How does a binder grip a helical surface where charged and nonpolar side chains lie close together? Covering the greasy patches means crowding their polar neighbors, which then need partners to replace lost water. Here the target is chorismate mutase and the binder is a nanobody, numbered sequentially along its chain. Every complex is a computed model, and every binding outcome is a prediction drawn from such models, not a measurement.

Target: MMQEKILSELAYLRQSIDNFDITLIHILAERFRCTQAIGRLKARYNLPAVDPLREQYQIKRLRKLAIDTHFDPDFAEKFLKFIIKEVVHQHEVIAEKQKIKKENLNESQN

Starting binder: QVQLVESGGGLVQVGGSLRLSCVVSGSISSRYDMGWYRQAPGKRREMVADIDSDGETLYAGSVKGRFTISRDNAKKTSYLQMNNVKPEDTGVYYCRLEGYGFYWGQGTQVTVSS

Predicted starting complex, target first:
Amino acid sequence: MMQEKILSELAYLRQSIDNFDITLIHILAERFRCTQAIGRLKARYNLPAVDPLREQYQIKRLRKLAIDTHFDPDFAEKFLKFIIKEVVHQHEVIAEKQKIKKENLNESQN
Amino acid sequence: QVQLVESGGGLVQVGGSLRLSCVVSGSISSRYDMGWYRQAPGKRREMVADIDSDGETLYAGSVKGRFTISRDNAKKTSYLQMNNVKPEDTGVYYCRLEGYGFYWGQGTQVTVSS
């Protein structure tokens, strides 16, 4: 059986993790709002959803930040790649909607 | 937590009709677009219809004149009326909500049989 002191320390640490999770989700939510705005801008100017040079720059920057903060840079890269995959998917959805919107407007004018 | 729940999918004969519903639960902003997307086996998910917060509609060319999207803001629900269905309409139909967030439902199967 765990001592009451051990259970209290575990509960305290878990409360800290819960607070960090709240902050993490809020940061991700705002990041996705920004990337969605970029997606609408890309769609308006017919820019591609994928930007490999930007992605390589982001990976390099994030790996350096991970090293400087004593965090696993391989994990940081995997996390960023997962986020970027979803961002690109959302950009493709936004672009499809914009294309259909233009098609519908041209048809209504004819 | 925002959740989208589709219903109304199933088996329908060629030329028949089917009505899909999507109910939004949870807190959302006052302005959002609702849409329907579909994915056939081996194909990419494609837009079917969209209705904005002002009631303006968009339709993919392949469904124009056959499908109608509508919404009931009091019930936080969108509807997709599918008329004169064709075999190519077979697929999983996903509800989508776009506002302050970007949300998908889990999908409902529509199968068009001859």

Substitutions are always in the binder. Each variant is built on the incumbent, the best design so far, and compared with it.

## E98F and Y100G

Q: Is the E98F/Y100G variant predicted to bind more tightly or more loosely than the starting design?

A: More loosely. In CDR3, E98 forms salt bridges with target R40 and K97, while Y100 rests against target R33 and makes a backbone hydrogen bond to it. Phenylalanine lacks the charge and glycine the packing surface. Either loss could matter, but no reliable pose emerges.

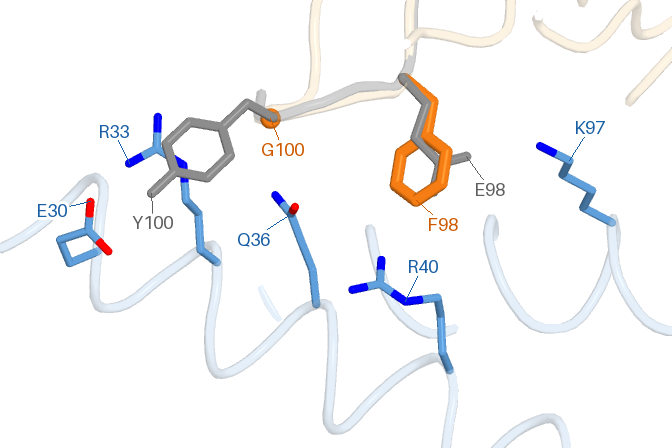
E98F and Y100G overlaid on the earlier pose near target R33, R40 and K97, with old side chains gray, new ones orange and target residues blue. These views use one predicted model apiece and draw its polar contacts as dashes; some don't hold up in repeat predictions, and the text doesn't count them.

## L58V and Y100L

Q: Does L58V with Y100L undermine the incumbent's predicted binding?

A: Yes, it does. L58, in CDR2, lies against target K97, K101 and N104. Valine shortens its reach, and leucine removes the ring beside target R33. With the binder's placement uncertain, neither can be singled out.

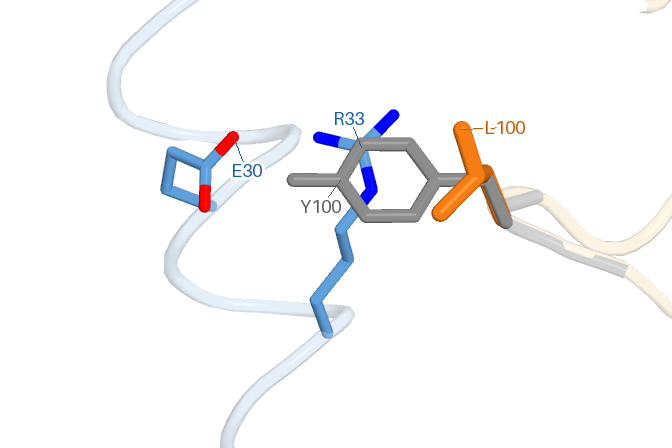
Y100L overlaid on the earlier pose beside target E30 and R33.

## D50Y and Y100F

Q: True or false: the D50Y/Y100F variant is predicted to bind less tightly.

A: True. D50, in CDR2, pairs with the charge of target K97. Y100F only removes a hydroxyl, so the lost salt bridge is the likelier cause, though there is no dependable model to check.

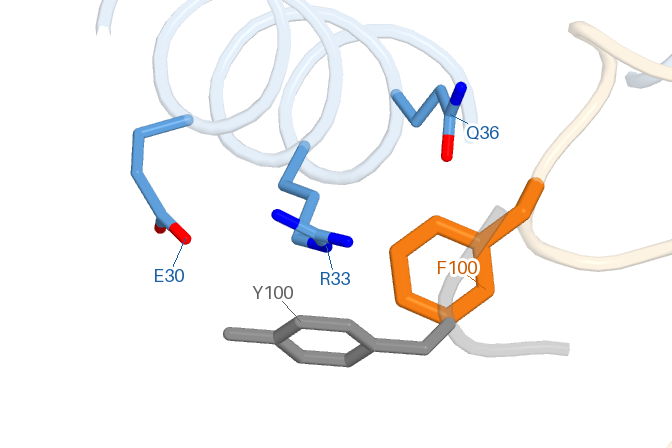
Y100F overlaid on the earlier pose near target E30, R33 and Q36.

## Y100H and F102T

Q: With Y100H and F102T, would the modeled complex be more or less stable?

A: Less stable. F102, in CDR3, covers target Q36, Q90, V93 and I94. Small, polar threonine probably covers this patch poorly, but histidine arrives with it, and the pose is unresolved.

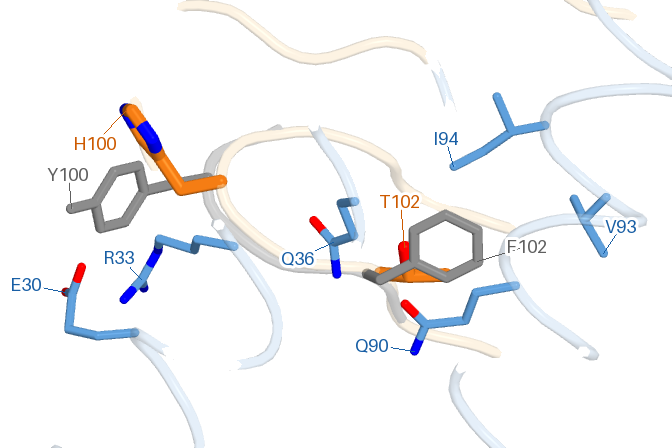
Y100H and F102T overlaid on the earlier pose near target R33, Q90, V93 and I94.

## T57S and Y100Q

Q: If T57S and Y100Q were made, would predicted binding suffer?

A: No, it would hold steady. T57 only grazes target N104, and serine makes no lasting contact. Q100 hydrogen-bonds to target R33, suggesting that a polar contact can stand in for the ring's packing. The incumbent stays.

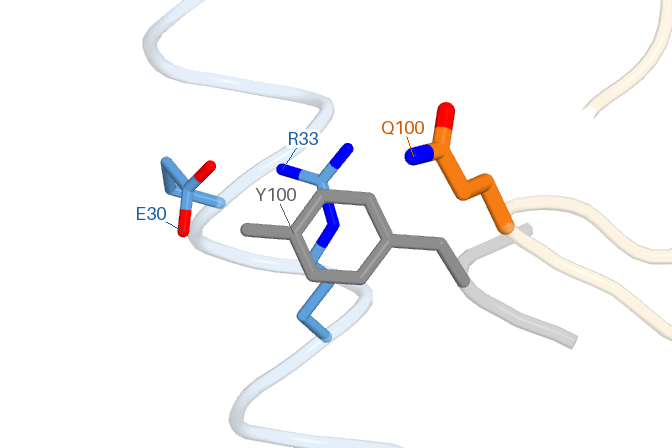
Y100Q beside target E30 and R33.

## L58V, Y100F and F102L

Q: Does L58V/Y100F/F102L retain, exceed or fall short of the incumbent's predicted binding?

A: It falls short. All three trim side chains that touch the target, including the one over target V93. Small packing losses may add up, although the model cannot place this variant confidently.

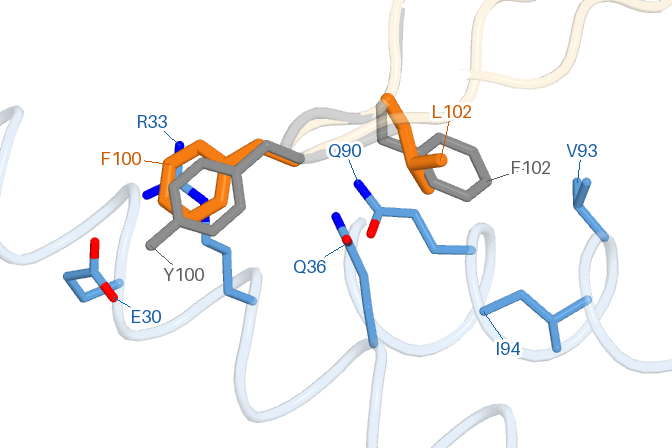
F102L and Y100F overlaid on the earlier pose near target R33, Q90, V93 and I94.

## I28V, E98S and F102M

Q: Is I28V/E98S/F102M expected to bind more tightly or more loosely?

A: Neither; about as well, so the incumbent stays. Binder position 28, in CDR1, has no steady contact either way. S98 gives up both salt bridges, suggesting they are dispensable here. M102 keeps target Q90 and V93 and trades Q36 and I94 for H89. Elsewhere, binder L58 shifts from target N104 to I100, while binder Y37 and K64 lose contacts.

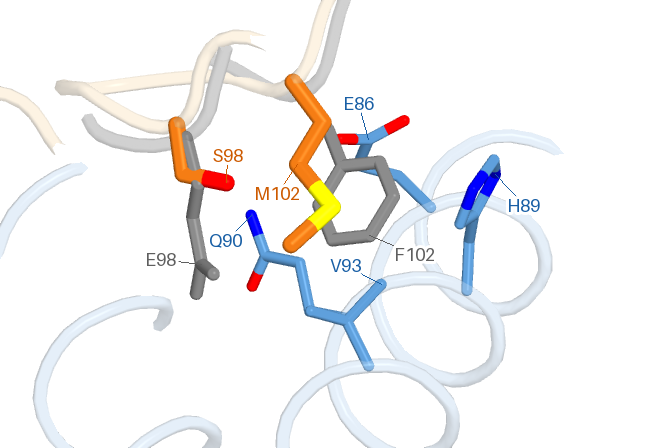
F102M and E98S near target H89, Q90 and V93, with the old binder laid onto the new pose.

## T57S and Y59A

Q: Does T57S with Y59A undermine predicted binding?

A: Yes, and no convincing pose remains. T57S was tolerated earlier, so suspicion falls on Y59A. Yet Y59 bonds to target N104 through the backbone, which alanine could also do, so the contacts do not explain the loss.

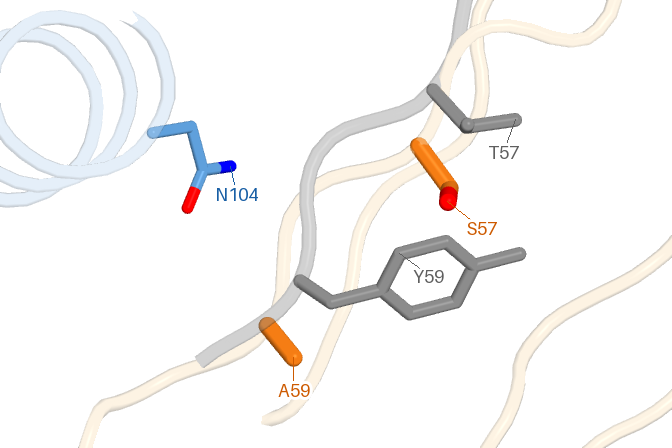
Y59A and T57S near target N104.

## L58V, Y59S and Y100F

Q: True or false: L58V/Y59S/Y100F is predicted to bind less tightly.

A: True. Two substitutions shrink CDR2 beside target K101 and N104, and the third alters the ring at target R33. Y59 might brace its loop, but the uncertain pose leaves that a guess.

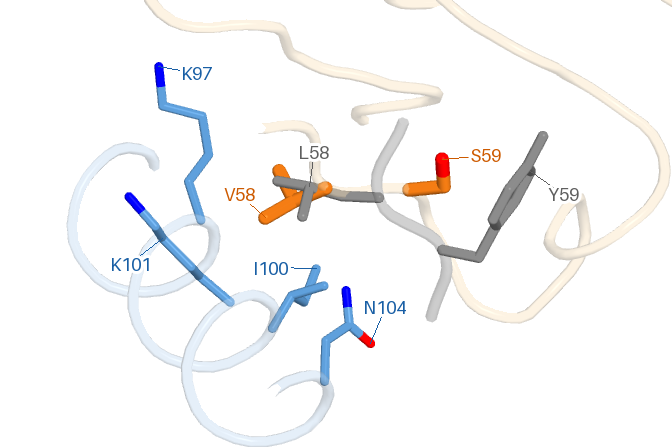
L58V and Y59S near target K97, I100, K101 and N104.

## L58Q and Y100W

Q: Would L58Q and Y100W make the modeled complex more or less stable?

A: Less stable. Glutamine may suit the hydrocarbon stems of target K97 and K101 less well than leucine does, and tryptophan adds bulk at target R33. No trustworthy structure separates these explanations.

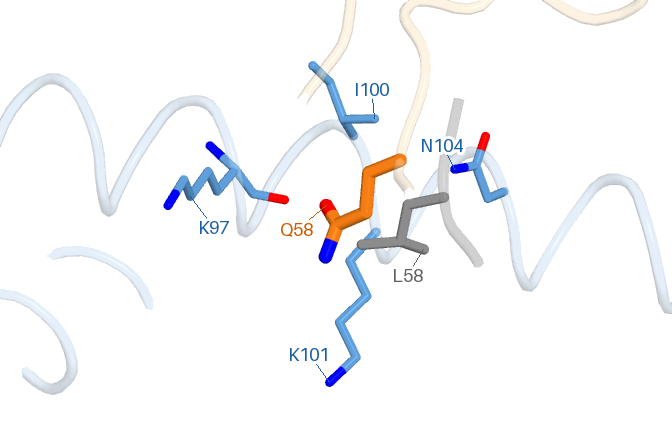
L58Q near target K97, I100, K101 and N104.

## D50L and Y100Q

Q: If D50L and Y100Q were made, would predicted binding suffer?

A: Yes, and the binder finds no settled position. Y100Q was tolerated before, which points to D50L. Leucine matches aspartate's shape roughly but cannot pair with the charge of target K97.

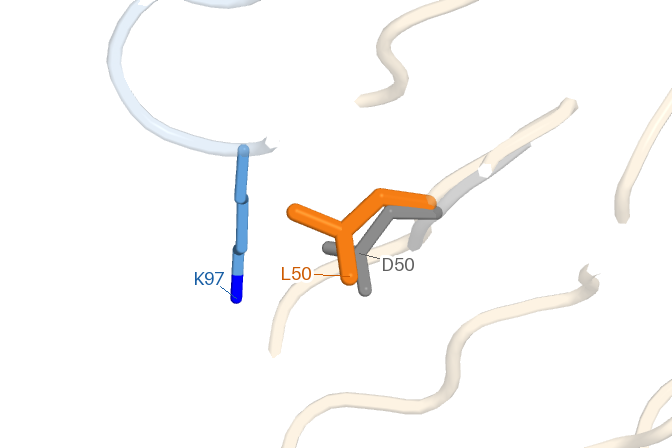
D50L overlaid on the earlier pose beside target K97.

## Y100L and G101L

Q: Does Y100L/G101L retain, exceed or fall short of the incumbent's predicted binding?

A: It far exceeds it and becomes the incumbent. Where Y100 touched only target R33, L100 nestles against A29, F32 and R33, with backbone hydrogen bonds to Q36 and Q90. G101 had no steady contact; L101 meets target F32 and E86. Binder G99 and R96 gain hydrogen bonds to target Q36 and H89, respectively, while a few packing contacts elsewhere lapse.

The loop appears to reseat, burying nonpolar surface while satisfying polar groups. Y100L fared poorly alongside L58V, so its partner may matter, but neither leucine is tested alone.

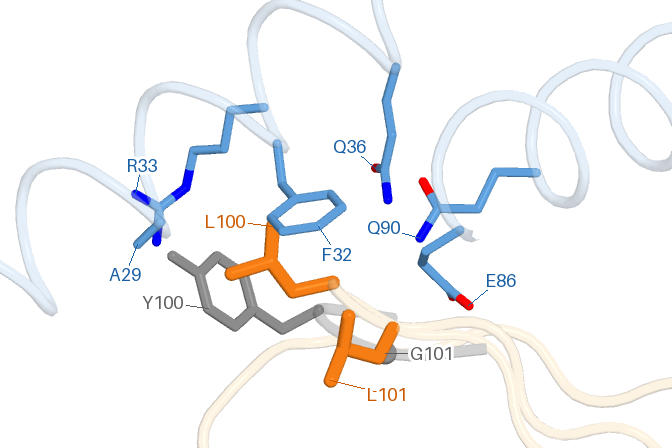
Y100L and G101L near target A29, F32, R33 and E86, with the old binder laid onto the new pose.

## R96S and L100Y

Q: Is R96S/L100Y predicted to bind more tightly or more loosely than the new incumbent?

A: Far more loosely, with no credible pose. Serine is too short to replace R96 against target H89 and V93, and tyrosine may not fit leucine's place by target A29 and F32.

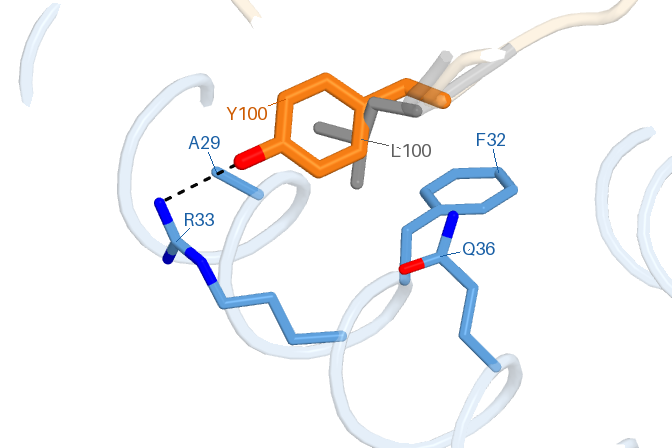
L100Y near target A29, F32, R33 and Q36.

## L58V, E98L and F102L

Q: Does L58V/E98L/F102L undermine the incumbent's predicted binding?

A: No, it builds on it, and all three carry forward. L98 exchanges a salt bridge with target K97 for packing against Q90. L102 keeps its backbone bond to target E86 and its contacts with Q90 and V93, adding H89. V58 holds target I100 and K101 but releases K97, which binder M47 now touches. Binder R96 loses its hydrogen bond.

L58V and F102L both appeared in earlier losers, so their value probably depends on the surrounding loop and pose.

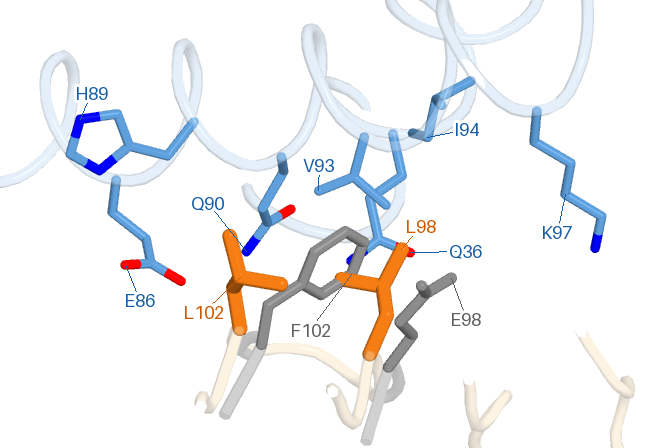
F102L and E98L near target E86, H89, Q90, V93 and K97.

## D33F, G99K and L101G

Q: True or false: D33F/G99K/L101G is predicted to bind less tightly.

A: True, by a wide margin. The variant removes CDR1's salt bridge to target K97, puts a long cation near target Q36, and strips the leucine from target F32. Any could contribute, and the docking is too doubtful to say which.

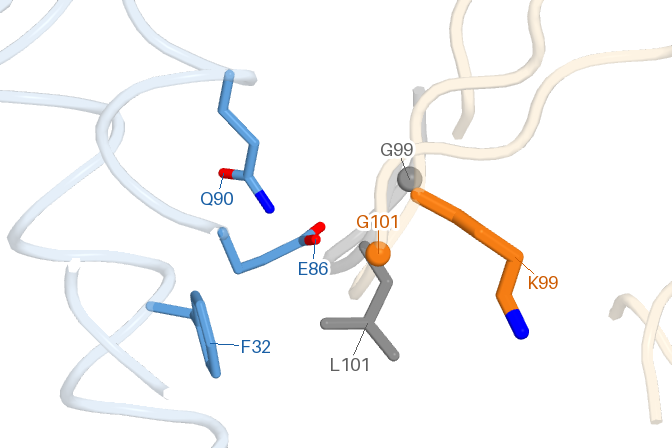
L101G and G99K overlaid on the earlier pose near target F32, E86 and Q90.

## G99S and L100F

Q: Would G99S and L100F make the modeled complex more or less stable?

A: Much less stable. S99 keeps the backbone bond to target Q36. F100 touches target F32 and R33 and still bonds to Q90, but loses leucine's A29 contact and backbone bond to Q36. The ring may displace the loop, though serine cannot be cleared.

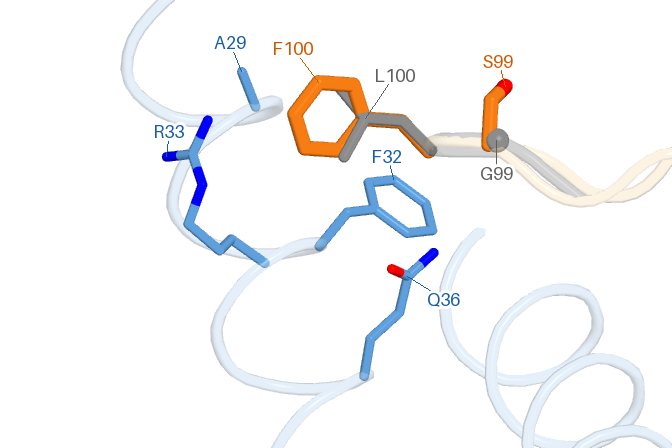
L100F and G99S near target A29, F32, R33 and Q36.

## R96Y and G99A

Q: If R96Y and G99A were made, would predicted binding suffer?

A: No, it would improve, and both are kept. Y96 lies on target V93 as arginine did, and A99 preserves the backbone bond to target Q36. The new contacts come from framework Y37, which meets target V93 and E96 and hydrogen-bonds to the latter. Removing a positive charge near target K97 may help, as may stiffening the loop with alanine.

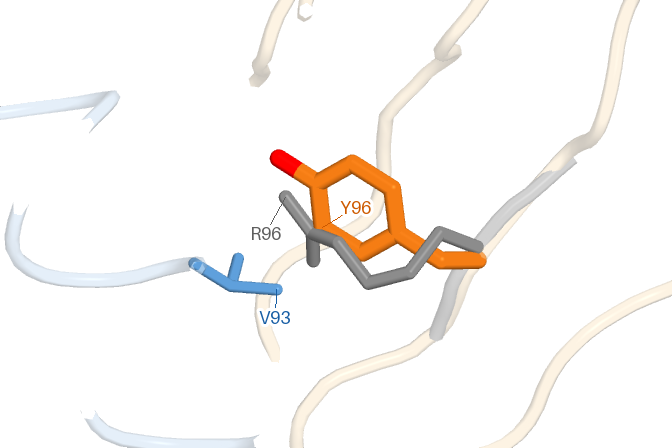
R96Y beside target V93.

## What the target wants

The best design carries L58V, R96Y, E98L, G99A, Y100L, G101L and F102L. It has a confidently modeled interface and is predicted to bind far better than the start.

Final binder: QVQLVESGGGLVQVGGSLRLSCVVSGSISSRYDMGWYRQAPGKRREMVADIDSDGETVYAGSVKGRFTISRDNAKKTSYLQMNNVKPEDTGVYYCYLLALLLYWGQGTQVTVSS

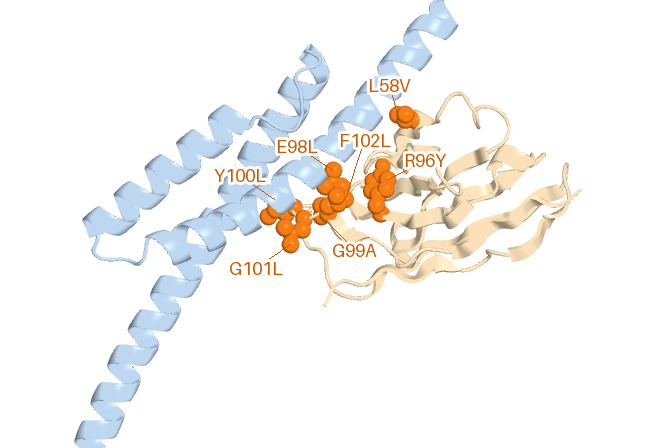
The whole final complex, target pale blue and binder pale orange, with side chains that differ from the start as orange spheres.

The predictions favor a leucine-rich CDR3. Binder L100 and L101 cover the patch around target F32, while L98 and L102 cover Q90, V93 and their neighbors. Backbone hydrogen bonds satisfy target Q36, E86 and Q90, with a small residue at binder position 99.

They also favor aromatic binder residues at 37, 96 and 104 around target V93, and nonpolar M47 and V58 against target I100. Binder D33 and D50 supply negative charge for target K97, whereas the acid at binder 98 is expendable.

The models argue against removing those aspartates, shrinking binder Y59, returning position 101 to glycine, or putting a ring at 100 once the loop has reseated. Each of these came with other substitutions, so the warnings are inferences.